Tuning a nanobody against a bacterial DUSAM domain

The surface this nanobody is modelled to cover belongs to a bacterial DUSAM domain-containing protein. It is mostly helical, with a little loop near each end of the chain, and it mixes aromatic and aliphatic side chains with polar and charged ones.

Target sequence: MNEQHDWDKVREWEKRLDQDQVLAPDVTDLIRRVARDVAIPEEEAQRAVGTPIAATMLLREMSRRIREGSRRLMRAISEANRRKEAGDAAGARKILEEVLAAEIVPLYRQHVEAELSYLE

Starting nanobody: DVQLVESGGGLVQAGGSLRLSCAASGFTFSHYLMYWGRQAPGKGREWVSGIDHTGGATAYASSVKGRFTISRDNAKNTLYLQMNNLKPEDTALYYCARRPISGSSMSRSAYDHWGQGTQVTVSS

Predicted structure:
Amino acid sequence: MNEQHDWDKVREWEKRLDQDQVLAPDVTDLIRRVARDVAIPEEEAQRAVGTPIAATMLLREMSRRIREGSRRLMRAISEANRRKEAGDAAGARKILEEVLAAEIVPLYRQHVEAELSYLE
Amino acid sequence: DVQLVESGGGLVQAGGSLRLSCAASGFTFSHYLMYWGRQAPGKGREWVSGIDHTGGATAYASSVKGRFTISRDNAKNTLYLQMNNLKPEDTALYYCARRPISGSSMSRSAYDHWGQGTQVTVSS
Repeated sequence: MNEQHDWDKVREWEKRLDQDQVLAPDVTDLIRRVARDVAIPEEEAQRAVGTPIAATMLLREMSRRIREGSRRLMRAISEANRRKEAGDAAGARKILEEVLAAEIVPLYRQHVEAELSYLE
Repeated sequence: DVQLVESGGGLVQAGGSLRLSCAASGFTFSHYLMYWGRQAPGKGREWVSGIDHTGGATAYASSVKGRFTISRDNAKNTLYLQMNNLKPEDTALYYCARRPISGSSMSRSAYDHWGQGTQVTVSS
């Protein structure tokens, strides 16, 4: 039996609008952990776990950052690889550099930096 | 210990289908972008497909787009590649890979860990 990962738990909580236990200790602990993952300040996360409405809104924002960031990253990787296949390494680098300049989520920044390192 | 174990390769006629699996262990699978690559005899490694950590966003090399489908099951720590309408030029050793977590530019390897690969051979 595999334990579900924190980011998957946040996505499921966003979808389960009929849940009334959003302030249960395991959920508020989840919110604090994922907030750090997606560049939400600790103080903001602490305030949000004070009420069900704020906690729900933060879960939605965290899910949004995860979903939209992954879409940006995969689009960038796809276009960079297409440019590399066409012999345009400079264009591939430019695409990835533009994404990196705007990305705030640490995991997505790390992946873009790795893609840049592969272009040499 | 990080492990990636590919399976599902084999010999298939042109036009046929195969489904590759990559079983992952020793790391937090759902935090990684995952990729399939391949290497044909006498050629360099080719990036084939990538998938984000949730499975919701995918990307493909132009040579396989429309024929191959990447997917993942984070509950089972498994990455998949459904390959349809296979061609002889798809013959290769197929491997899965994860991306480095750190953004270190010091690594010149394409990925920090690779599976051993599973052979796909497409006969005409």

Residues are numbered sequentially along each chain, not by an antibody scheme. CDR1, CDR2 and CDR3 are the nanobody's binding loops. Every structure and binding effect here is computed rather than measured.

Q: The starting design is the first running best, and it has no reliable pose from which to read contacts. Is D52E, in its CDR2, likely to strengthen binding?

A: No, it is predicted to weaken it, so Asp52 stays. The mutant's pose is also uncertain, but glutamate keeps the charge, which suggests that the extra length is unwelcome.

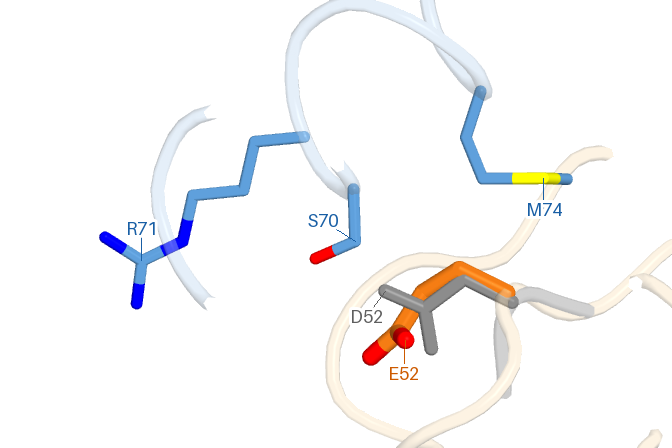
D52E near target Ser70, Arg71 and Met74, with the old side chain gray, the new one orange and target residues blue. Throughout, dashed lines are the polar contacts of just the one model drawn; the discussion ignores those that don't recur across predictions.

Q: D52Q puts a neutral amide at the same position. In your opinion, does it push affinity up or down?

A: Down, by prediction, and it is dropped. Again no dependable pose emerges. Glutamine and glutamate are both longer than aspartate, so size is a plausible shared cause.

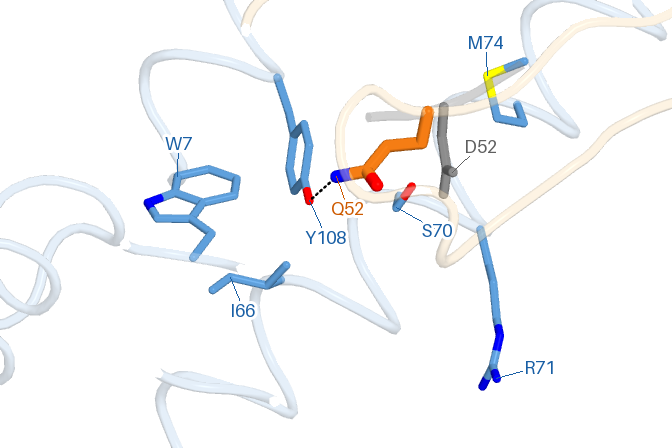
D52Q with target residues including Trp7, Ser70 and Met74.

Q: S104T adds a methyl group to a CDR3 serine whose partners are unknown. Is this mutant a stronger or weaker binder than the running best?

A: Neither; it is computed to be about on par. This conservative substitution leaves the pose unresolved and is not kept.

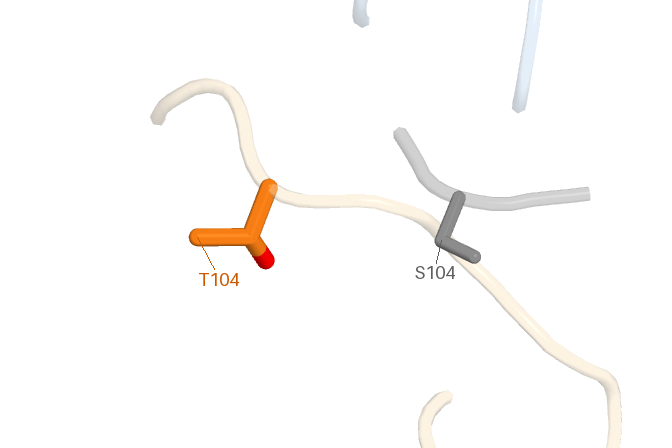
S104T, with the old binder laid onto the new pose and no target residue close enough to draw.

Q: L33V+A57R shortens a CDR1 leucine and replaces a CDR2 alanine with a long, positive side chain. Neither old residue has established contacts. Does the mutant lose affinity?

A: Yes, predicted affinity is lost, and the pair is discarded. Lost packing or added crowding could be responsible, but there is no trustworthy structure and the substitutions cannot be judged separately.

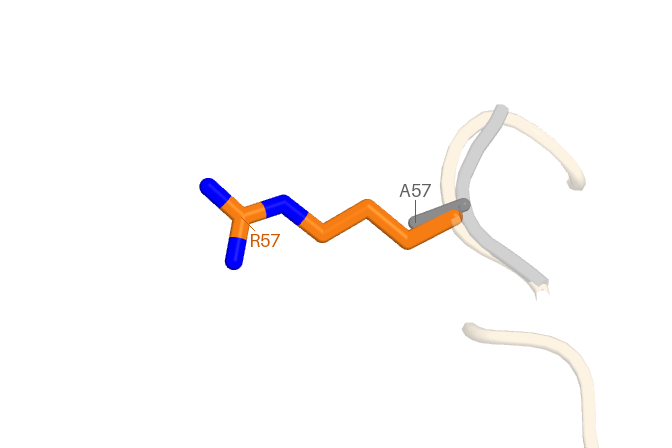
A57R, with the old binder overlaid on the new pose and no target residue within drawing range.

Q: H31M trades a CDR1 histidine, its contacts undetermined, for flexible, nonpolar methionine. Is binding worse or better?

A: Neither; modelled binding is essentially unchanged, and His31 remains. The binder still cannot be placed with confidence, so contacts offer no explanation.

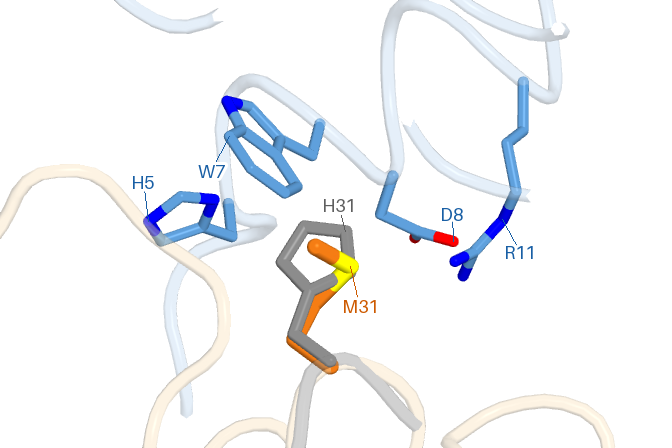
H31M near target His5, Trp7, Asp8 and Arg11, with the old binder laid onto the new pose.

Q: R108Y exchanges a positive CDR3 residue with no assigned partner for an aromatic one. How does the mutant stack up against the running best?

A: Roughly level in the prediction, so Arg108 stays. While the pose is unsettled, neither side chain shows an advantage.

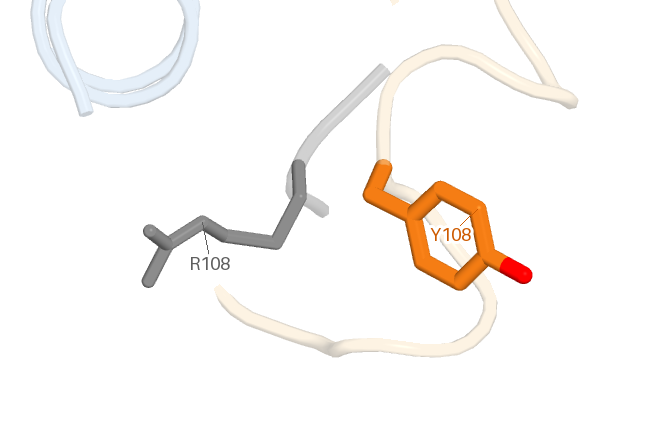
R108Y, with the old binder superposed on the new pose and no target residue near enough to show.

Q: T58Y puts a large aromatic ring in place of a CDR2 threonine whose contacts are unknown. Is it likely to strengthen binding?

A: No, it is expected to be neutral and is left behind. The added surface brings no convincing binding mode.

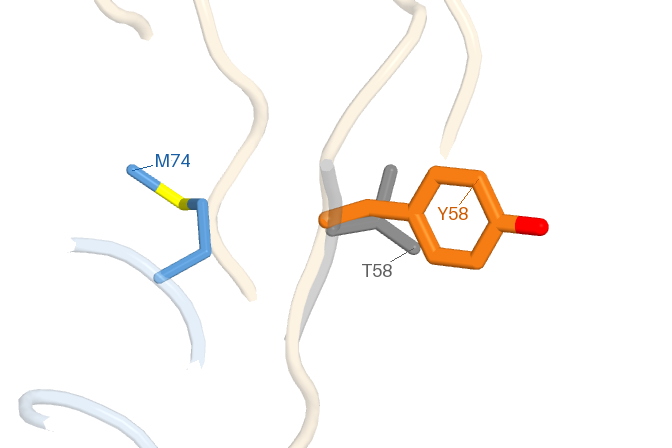
T58Y with target Met74.

Q: G103W replaces a flexible CDR3 glycine, also without known partners, with the bulkiest amino acid. Would you say affinity goes up or down?

A: Neither direction, the prediction suggests, and Gly103 stays. The pose remains in doubt, so nothing shows that the ring finds a pocket.

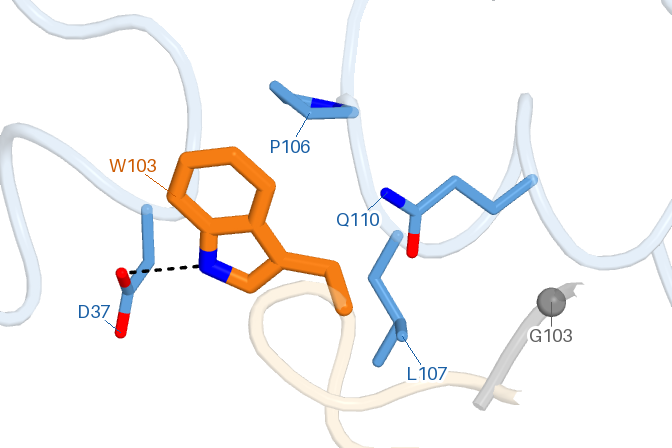
G103W near target Asp37, Pro106, Leu107 and Gln110, with the old binder laid onto the new pose.

Q: S109Y+Y111T adds one tyrosine and removes another, in a part of CDR3 with no defined contacts. Is this a stronger or weaker binder than the running best?

A: Neither; predicted binding is comparable, and the pair is not adopted. No firm pose appears, and the substitutions may be individually neutral or may cancel.

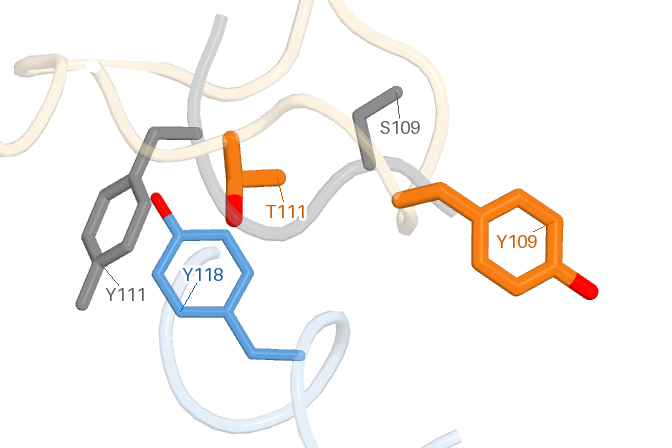
S109Y+Y111T with target Tyr118.

Q: Y35N swaps a CDR1 tyrosine, whose partners are likewise undefined, for a small amide. Does the mutant lose affinity?

A: No, it gains predicted affinity and becomes the running best. The binder now has a readable pose, yet Asn35 makes no consistent contact with the target. The benefit is presumably indirect, perhaps because removing a bulky ring lets the neighboring loops settle.

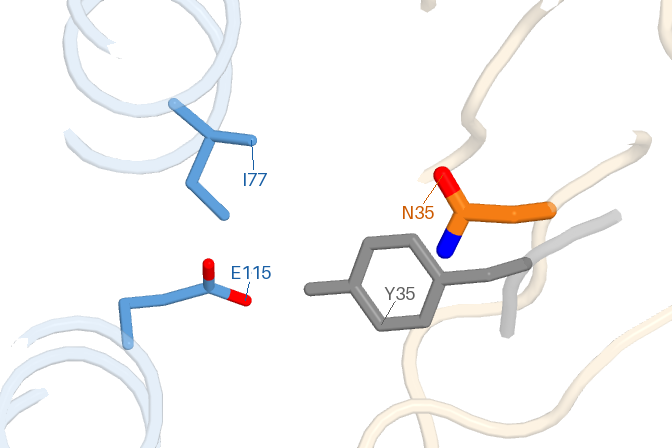
Y35N with target Ile77 and Glu115.

Q: With Asn35 in place, His53 in CDR2 rests against target Trp7 and Tyr108. Is binding worse or better with H53T?

A: Better, by a large predicted margin, and H53T joins the running best. Thr53 hydrogen-bonds to target Ser70 through both backbone and side-chain interactions. Binder Ser30 leaves target His5 and gains a hydrogen bond to Asp8, while binder Leu33 loses its packing against target Met74 and His111. A small hydroxyl-bearing residue probably lets CDR2 sit close to the helix carrying Ser70, and the resulting polar fit seems to outweigh the lost packing.

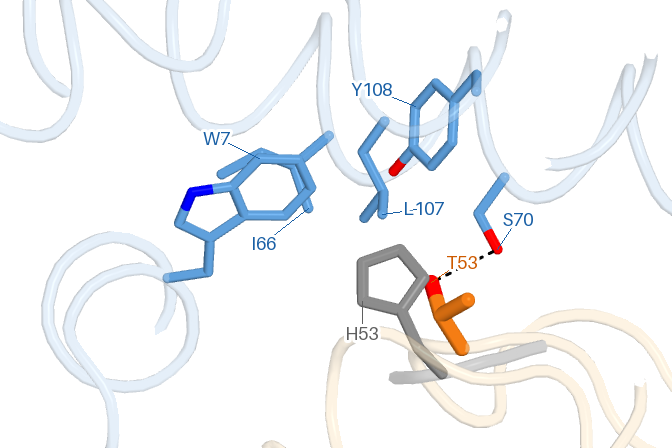
H53T with target Trp7, Ile66, Ser70, Leu107 and Tyr108.

Q: Ala59 in CDR2 grazes target Met74. Pro100 in CDR3 makes a backbone hydrogen bond to target His111 and leans on Tyr118. How does A59V+P100D stack up against the running best?

A: Ahead of it in computed binding, and both substitutions are carried forward. Val59 only brushes target Met74 and Ser78. Asp100 gives up the His111 bond but hydrogen-bonds to Tyr118 while still lying against it. Binder Ser105 gains a backbone hydrogen bond to that tyrosine, and binder Leu33 regains target His111. Engaging the tyrosine's polar side as well as its ring may explain the gain, though neither substitution is tested alone.

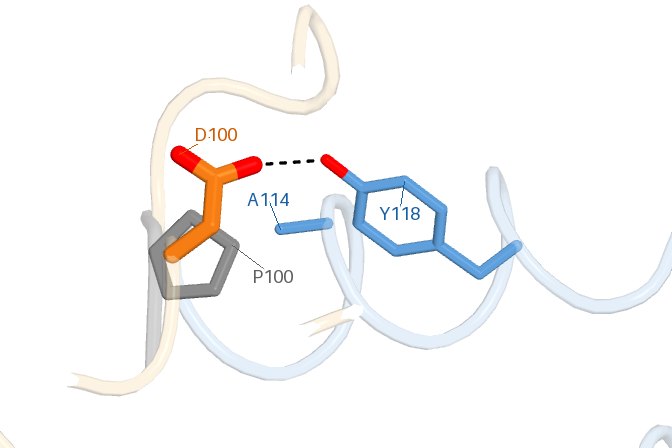
P100D with target Ala114 and Tyr118.

Q: Binder Asp52 now hydrogen-bonds to target Ser70 and sits against Ser70 and Met74, while binder Asp100 bonds and packs with target Tyr118. Is D52R+D100I likely to strengthen binding?

A: No, it is predicted to weaken it greatly, and both aspartates stay. The mutant no longer has a credible pose. Arginine may be too long, as glutamate and glutamine seem to be, and it brings positive charge near target Arg71. Isoleucine's side chain cannot hydrogen-bond to Tyr118. Either substitution, or both, could cause the loss.

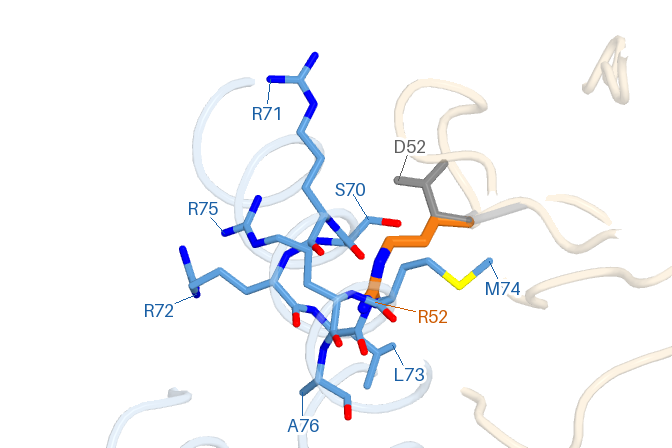
D52R near target Ser70 through Ala76, with the mutant laid onto the earlier design's pose.

Q: In CDR3, Ile101 makes a backbone hydrogen bond to target Gln110 and nestles against Gln110 and His111. Binder Gly103 skims target Ala114, Ser117 and Tyr118. Do you think I101V+G103Y pushes affinity up or down?

A: Down, as modelled, so the running best stands. Val101 keeps the backbone bond and the His111 contact but stops packing against Gln110. Tyr103 meets target Ala114 and binder Ala110 reaches Tyr118, but binder Ser105 loses both its bond and its packing there. The shorter valine may fit less snugly, or the new ring may displace the loop; the pair does not tell us which.

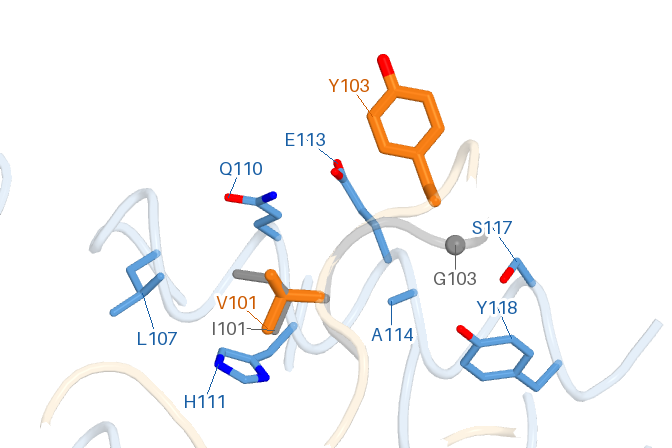
I101V+G103Y with target residues including Gln110, His111, Ala114 and Tyr118.

Q: Ser104 in CDR3 makes only glancing contact with target Tyr118. Is the S104D mutant a stronger or weaker binder than the running best?

A: Neither; it is predicted to be about on par and is not kept. Asp104 touches Tyr118 just as lightly, and binder Ala110 gains packing there without evident benefit. Together with S104T, this suggests a tolerant position at the edge of the interface.

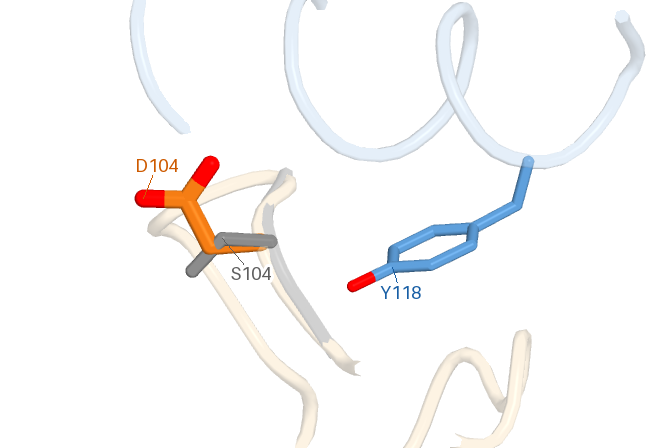
S104D with target Tyr118.

The best design overall is Y35N+H53T+A59V+P100D, which has a confidently modelled interface and is predicted to bind far better than the start.

Its sequence: DVQLVESGGGLVQAGGSLRLSCAASGFTFSHYLMNWGRQAPGKGREWVSGIDTTGGATVYASSVKGRFTISRDNAKNTLYLQMNNLKPEDTALYYCARRDISGSSMSRSAYDHWGQGTQVTVSS

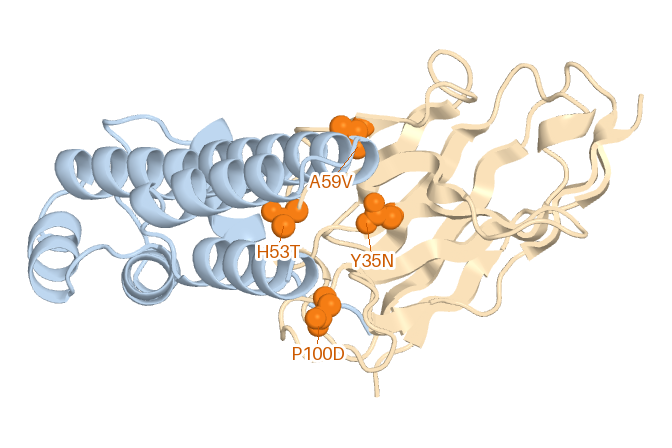
The whole final complex, with the target pale blue, the binder pale orange and side chains that differ from the start as orange spheres.

What does this target want from a binder? In CDR2, the predictions favor short hydrogen-bonding side chains, Asp52 and Thr53, facing target Ser70. Around them, binder Thr54 packs against target Arg11 and Ile66, and binder Ala57 against target Arg71 and Met74.

In CDR3, the favored design engages target Tyr118 through Asp100 and Ser105, and lays nonpolar Ile101 across target Gln110 and His111. Binder Arg99 and Arg108 form salt bridges with target Glu115 and Glu120, respectively. From CDR1, His31 contacts target His5, Leu107 and His111, and Leu33 covers target Leu73 and His111. Binder Ser30 and framework Asn74 hydrogen-bond to target Asp8. Position 35 fares better with asparagine than tyrosine despite making no steady contact.

The predictions argue against longer side chains at position 52 and against the pairs L33V+A57R, D52R+D100I and I101V+G103Y. No mutant that introduces an aromatic ring improves predicted binding. Neutral results obtained without a settled pose deserve caution, however: His31 and Arg108 look replaceable in the starting design, yet both take part in the final interface.